The binder covers a largely helical surface of the regulatory protein Spx from Limosilactobacillus, where a row of leucines lies beside charged side chains, a short strand and nearby loops.

Target sequence: MVNLFFHTNDPSKRKAVQWLTQHGITVSQRNIEKEPLTTPEILDLLALSTDGTDDLISKRSHDTKALQMDARNLTINQLAQAIEKSPHILRNPIIFNDHKMVTGFDQEKMGVFISKHQRRLELNRLLANLKKGTPQVQTELI

Starting binder, a 64-residue minibinder: MTAEEIARLFREHPREFLAIGGDYDPATGYYAYDVVLEDGTEAVVYLRVSDEGVEDVRVERLPQ

Predicted starting complex, target first:
């Protein structure tokens, strides 16, 4: 199971849900405009991110620009409080489990949410297909 | 398939392996793929890419 937080039903959010569903991954969706994140929940997201502000904060958001500040200059509590008041500071969507997080939709990084078993099955199919891509004998063409 | 054959396929078809998804590690930039070699050995293929293409492909055999 994977958690998906979103503040906007934009193309990235829709593509992420579609990708997860197509891979048989149960997704728990939360509209954080309707059910706002608490400060503890925001701190947990920040702790899960590899590069905090760059992974989580939308630099193009109106609400980020309205803060008129580099998020790196805030204390962690000040940042969490700003996010709690204005979820559009966050990138959309935020997709995560206990260990891994992807923000926005990046198809090349979504593989972290596929089980090891399913990844092996898909990989074995691709390897077999690429090996079969060796040119066929010419007699089949004649 | 041998480790060499798999590594060659990764170098020749990086987009296809990226598209099916690997275990990406943002701290290193590598995608990891679990495979079984023709001798039955479990291994991991590590793939790193840049804007210019494949930066690295390694095959690491796992202990039995």
């Amino acid at each position: 199971m994977v958690n998906l937080f979103f503040h906007t039903n934009d193309p990235s959010k829709r593509k992420a849900v579609q990708w997860l569903t197509q891979h048989g991954i149960t997704v728990s969706q939360r509209n954080i405009e309707k059910e706002p994140l608490t400060t503890p929940e925001i701190l947990d997201l920040l702790a899960l991110s590899t590069d905090g502000t760059d992974d989580l904060i939308s630099k193009r958001s109106h609400d980020t620009k309205a803060l008129q500040m580099d998020a790196r200059n805030l204390t962690i509590n000040q940042l969490a409080q700003a996010i709690e008041k204005s979820p559009h500071i966050l990138r959309n969507p935020i997709i995560f489990n206990d260990h891994k997080m992807v923000t926005g939709f990046d198809q090349e990084k979504m593989g972290v949410f596929i089980s090891k078993h399913q990844r092996r099955l898909e990989l074995n199919r691709l390897l077999a297909n690429l090996k079969k891509g060796t040119p066929q004998v010419q007699t089949e063409l004649i | 398939m041998t480790a060499e054959e798999i590594a060659r396929l990764f170098r020749e078809h990086p987009r296809e392996f990226l598209a099916i998804g690997g275990d990406y590690d943002p701290a290193t930039g590598y995608y990891a793929y679990d495979v079984v070699l023709e001798d039955g050995t479990e291994a991991v293929v590590y793939l790193r890419v840049s804007d210019e293409g494949v930066e690295d492909v390694r095959v690491e055999r796992l202990p039995q």

Every structure and binding outcome here comes from computational prediction, not measurement. Each candidate makes its swaps in the running best binder, initially the starting design, and is compared with it.

## Candidate 1

Q: What do D23Y and D34E, in the binder's first and second strands, do?

A: They are expected to reduce affinity sharply. Binder Asp23 loses the charge behind its salt bridge to target Lys100, while position 34, only grazing the target before, stays acidic. The lost bridge is the likelier cause, though no reliable complex emerges to check.

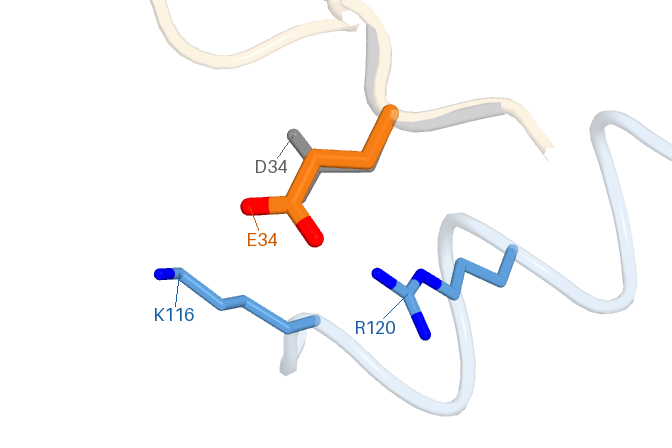
D34E overlaid on the earlier pose near target Lys116 and Arg120, with the old side chain gray, the new orange and target residues blue. The close-ups each come from a single predicted structure, whose polar contacts are dashed; the description keeps to bonds found in a majority of the models.

## Candidate 2

Q: How does F17Y, in the second helix, fare with E42Y, in the third strand?

A: The pair is predicted to be severely damaging, leaving the binder's placement uncertain. Binder Phe17 nestles against target Leu123, Leu126, Leu127 and Leu130, which offer a hydroxyl no side-chain partner. Tyrosine also cannot reproduce binder Glu42's salt bridge to target Arg120. Either could be responsible.

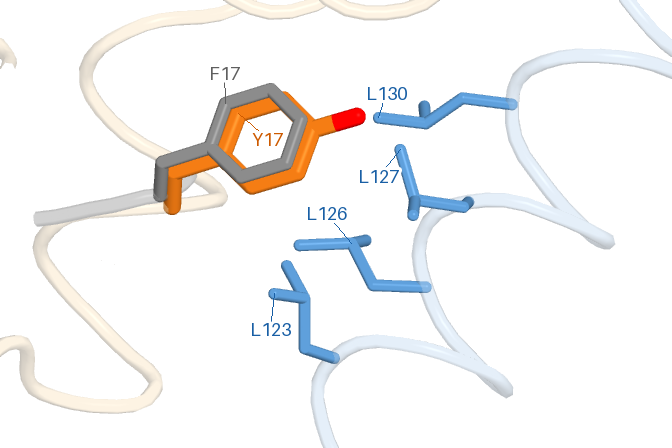
F17Y beside target Leu123, Leu126, Leu127 and Leu130.

## Candidate 3

Q: What follows from G22P, in a loop, and D34P?

A: Binding becomes far less likely, by the model, which finds no dependable arrangement. Binder Gly22 shares a backbone hydrogen bond with target Val112. Proline lacks an amide hydrogen and restricts the backbone, so it may disturb both this loop and the strand at 34.

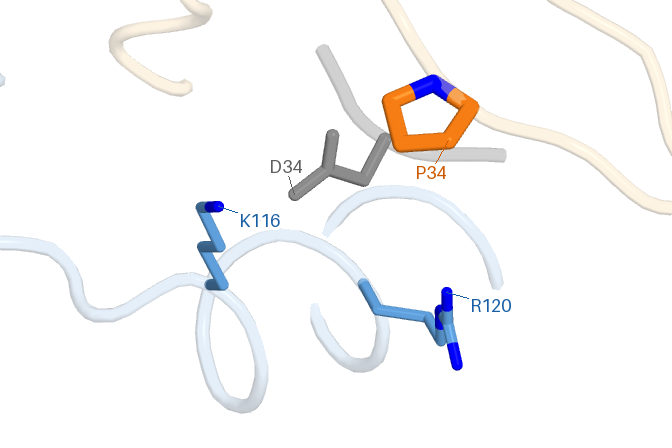
D34P near target Lys116 and Arg120.

## Candidate 4

Q: What about I20V, in the second helix, with Y31P, in the second strand?

A: This candidate is expected to be a much weaker binder and has no trustworthy fit. Valine shortens binder Ile20, which rests on target Leu123 and Leu126. Proline removes the ring that binder Tyr31 lays against target Glu108 and may distort the strand.

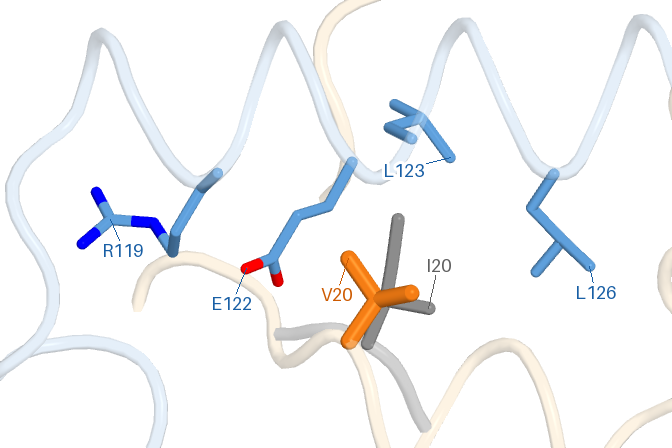
I20V near target Arg119, Glu122, Leu123 and Leu126.

## Candidate 5

Q: How do I20Y and E42I compare with the running best?

A: They are predicted to be strongly deleterious, with no settled complex. Tyrosine may crowd target Leu123 and Leu126 where binder Ile20 fits, and isoleucine at 42 cannot form the salt bridge to target Arg120.

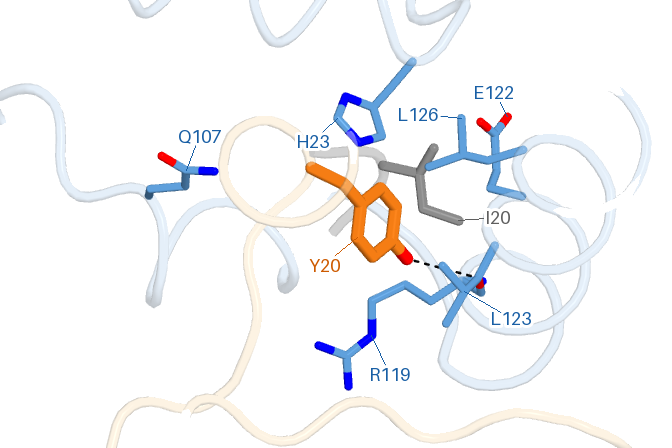
I20Y near target Arg119, Glu122, Leu123 and Leu126.

## Candidate 6

Q: What happens when D23Y is paired with D34G?

A: Predicted affinity falls steeply, and the binder's position is unresolved. The bridge to target Lys100 is again forfeited, while glycine at 34 removes an acid near target Lys116 and Arg120 and may loosen the strand.

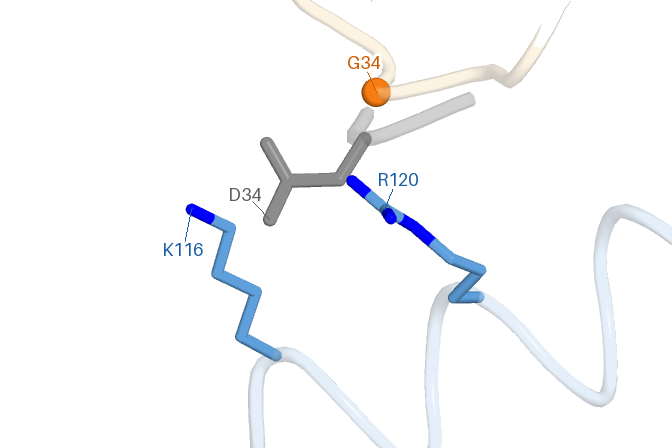
D34G near target Lys116 and Arg120.

## Candidate 7

Q: What do the neighboring swaps D34E and V35Y do?

A: They are expected to enhance affinity, and this candidate becomes the running best. Binder Asp34 only skirts target Lys116 and Arg120, but glutamate, one carbon longer, forms salt bridges with both. Binder Tyr35 keeps valine's contact with target Leu123 and adds Leu127. The backbone of binder Gly21 also gains a hydrogen bond to target Arg119. Neither swap can take sole credit, but D23Y now looks more clearly like the problem in candidate 1.

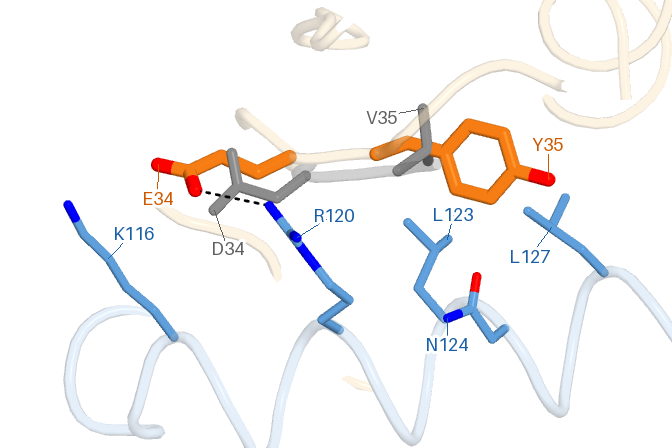
D34E and V35Y near target Lys116, Arg120, Leu123 and Leu127.

## Candidate 8

Q: What is the effect of D23W with E34Y?

A: The model rates binding far less likely and cannot place the binder with confidence. Aromatic rings replace the acids that pair with target Lys100, Lys116 and Arg120, suggesting that bulk cannot substitute for charge on this basic patch.

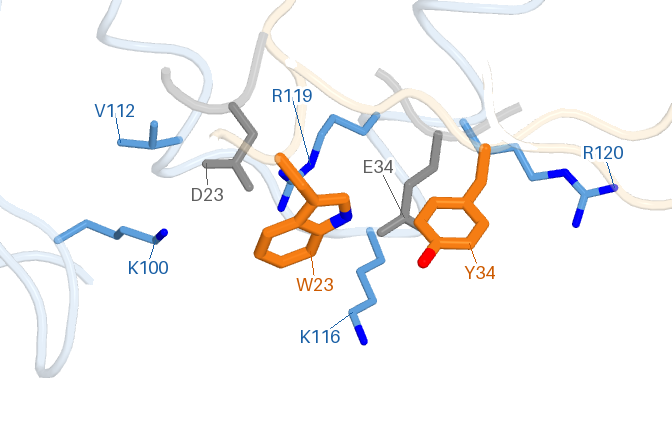
E34Y and D23W near target Lys100, Lys116, Arg119 and Arg120.

## Candidate 9

Q: How does F10Y, in the first helix, fare with Y33N, in the second strand?

A: Together they are predicted to be highly damaging, yielding no credible complex. Binder Phe10 and Tyr33 both lean on target Leu123. Adding a hydroxyl to one and shrinking the other to a polar amide probably spoils that nonpolar cover.

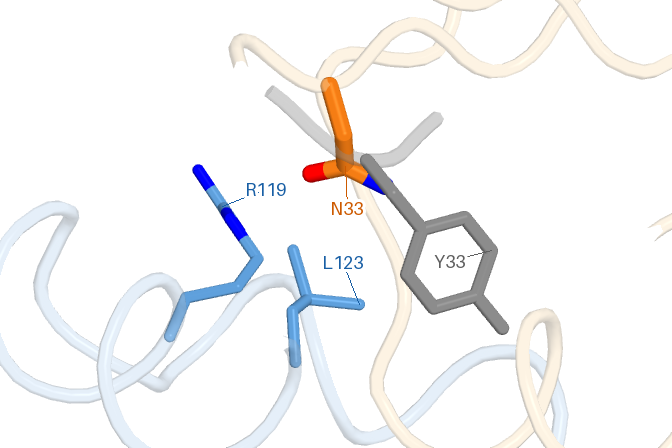
Y33N near target Arg119 and Leu123.

## Candidate 10

Q: What comes of F17Y with E34L?

A: A far weaker binder is expected, with no reliable docking. Binder position 17 again brings a hydroxyl toward the target's leucines, and leucine at 34 cannot keep the bridges to target Lys116 and Arg120. Both are plausible causes.

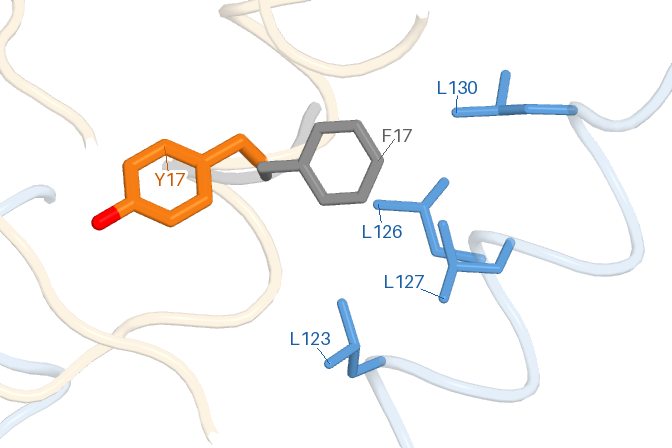
F17Y overlaid on the earlier pose beside target Leu123, Leu126, Leu127 and Leu130.

## Candidate 11

Q: What do P26Y, in a loop, and A32Y, in the second strand, do?

A: They are expected to reduce affinity. Binder Tyr26 retains proline's contact with target Thr50, and also touches target Met101 and hydrogen-bonds to its backbone. Binder position 32 trades a faint contact with target Arg119 for one with Lys100, and binder Gly21 loses its hydrogen bond to Arg119. These mixed changes do not clearly explain the decline.

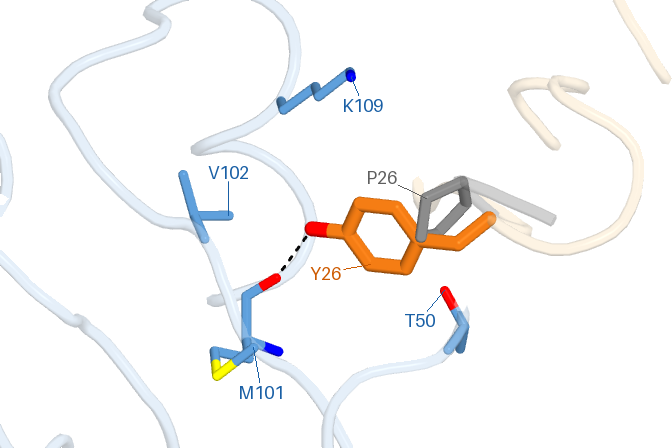
P26Y near target Thr50, Met101, Val102 and Lys109.

## Candidate 12

Q: How does M1S, at the binder's N-terminus, combine with P26E?

A: The pair is predicted to be neutral, so the running best stands. Binder Met1 lies against target Leu127 and Lys131, whereas serine merely brushes Lys131. Binder Glu26 gives up proline's contact with target Thr50 and bridges to Lys109, but sits near the like charge of target Asp55. Gains and losses may cancel.

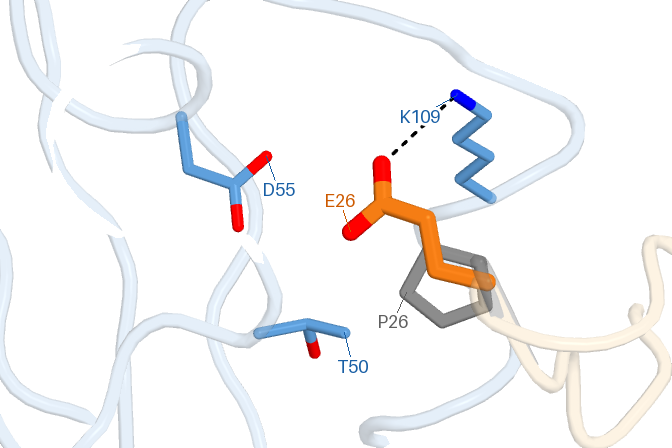
P26E near target Thr50, Asp55 and Lys109.

## Candidate 13

Q: What results from Y24W, in the first strand, with Y35A?

A: This candidate is expected to be a stronger binder and becomes the running best. Binder Trp24 keeps tyrosine's contact with target Lys109, and its backbone gains a hydrogen bond to target Lys100. Binder Ala35 loses target Leu127 and scarcely reaches Leu123, and the bond from binder Gly21 to target Arg119 disappears. Tryptophan may supply the gain, though it is not tested alone. Neither a large residue at 35 nor the Gly21 bond appears essential.

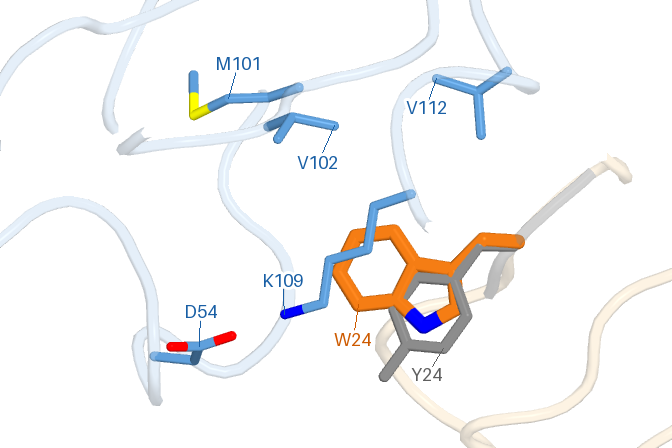
Y24W near target Met101, Val102, Lys109 and Val112.

## Candidate 14

Q: What about F17K together with E42R?

A: These swaps are predicted to be severely deleterious, leaving no convincing complex. Lysine puts a charge where binder Phe17 meets the target's leucines, and arginine at 42 would repel target Arg120, which glutamate attracts.

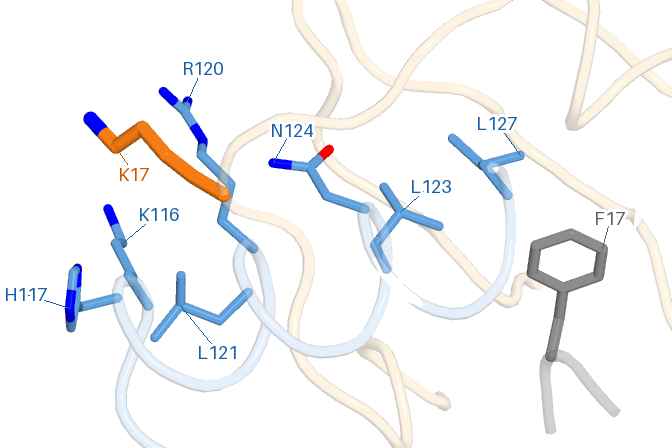
F17K overlaid on the earlier pose near target Arg120, Leu123 and Leu127.

## Candidate 15

Q: How do E5D and F10Y, both in the first helix, fare?

A: Binding is much less likely, by the model, and the binder's placement is uncertain. Binder Glu5 has no consistent target contact, so suspicion falls on the hydroxyl added at 10, beside target Leu123. Aspartate could also destabilize the helix.

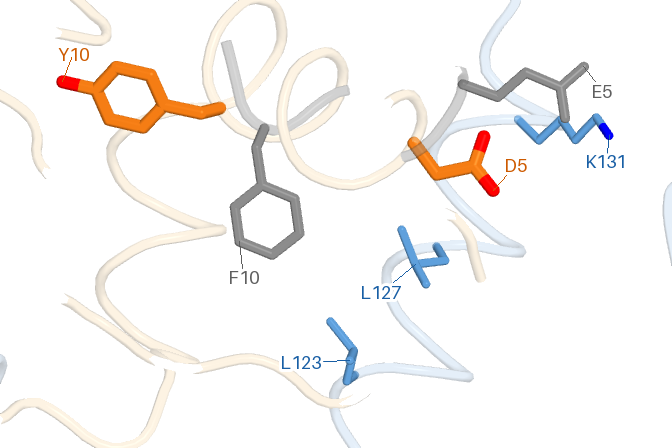
E5D and F10Y overlaid on the earlier pose, with target Leu123, Leu127 and Lys131.

## Candidate 16

Q: What happens when E5D accompanies E16I, in the second helix?

A: Affinity is expected to drop greatly, with no dependable structure. Binder Glu16 lies against target Leu126, which might seem to suit isoleucine, so the contacts do not explain this result. Both new residues favor helices less than glutamate does, which may matter.

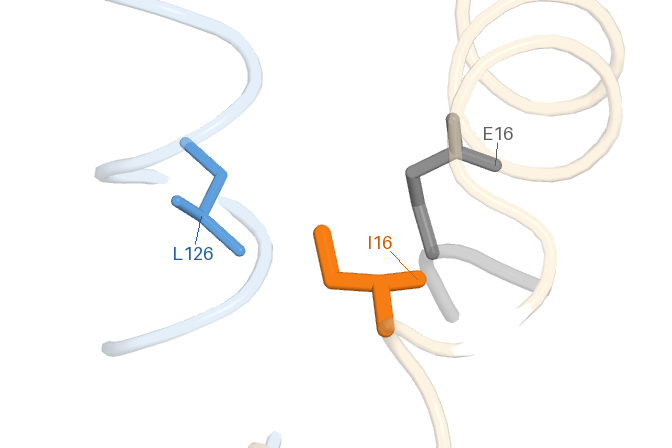
E16I beside target Leu126.

## Candidate 17

Q: What do A27Q, in a loop, and Y33W do?

A: They are predicted to be advantageous, making this the running best. Binder Gln27 reaches target Thr50, where alanine makes no lasting contact. Binder Trp33 stays on target Leu123, and its broader ring may cover that leucine better. Their contributions cannot be separated.

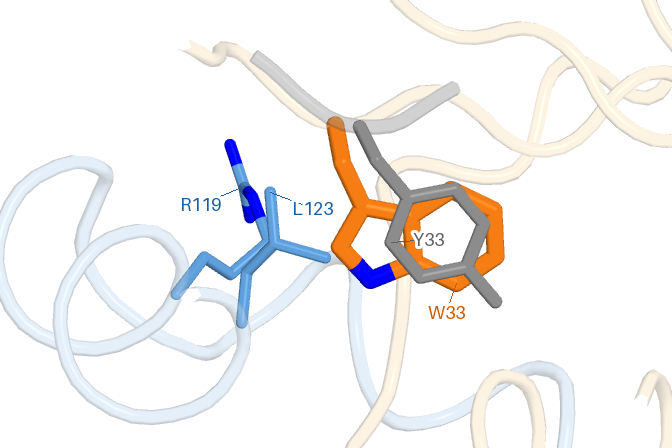
Y33W near target Arg119 and Leu123.

## What the target wants

Candidate 17 is the best overall, carrying Y24W, A27Q, Y33W, D34E and V35A relative to the start. It is expected to be a far stronger binder, and its interface is modelled with confidence.

Final sequence: MTAEEIARLFREHPREFLAIGGDWDPQTGYYAWEAVLEDGTEAVVYLRVSDEGVEDVRVERLPQ

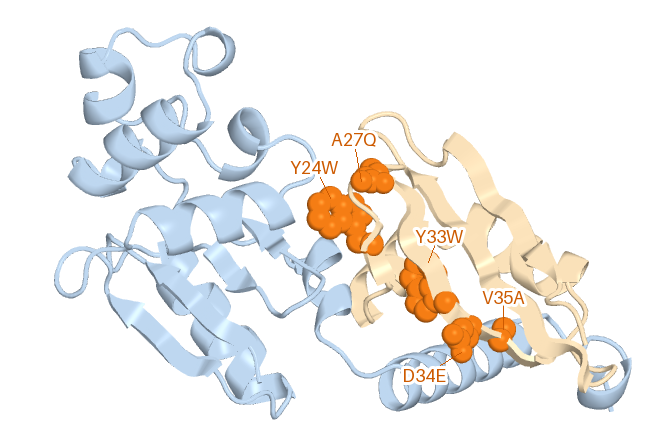
The final complex, with the target pale blue, the binder pale orange and side chains that differ from the start as orange spheres.

The predictions favor nonpolar cover for target Leu123, Leu126, Leu127 and Leu130, centered on binder Phe17 and supported by Phe10, Ile20 and Trp33. They also favor binder acids facing the basic patch: Asp23 for target Lys100 and Arg119, Glu34 for Lys116 and Arg120, and Glu42 for Arg120.

Around these, the favored binder has Trp24 against target Val102 and Lys109, Gly22 bonded to the backbone of target Val112, Tyr31 against target Glu108, and Pro26 and Gln27 at target Thr50. Binder position 35 accommodates small or large side chains.

Because every candidate pairs two swaps, cautions about single positions remain inferences. The predictions disfavor polar groups at binder positions 10 and 17, a small polar residue at 33, resizing Ile20, removing the acids at 23, 34 or 42, proline at 22, 31 or 34, and combining E5D with E16I.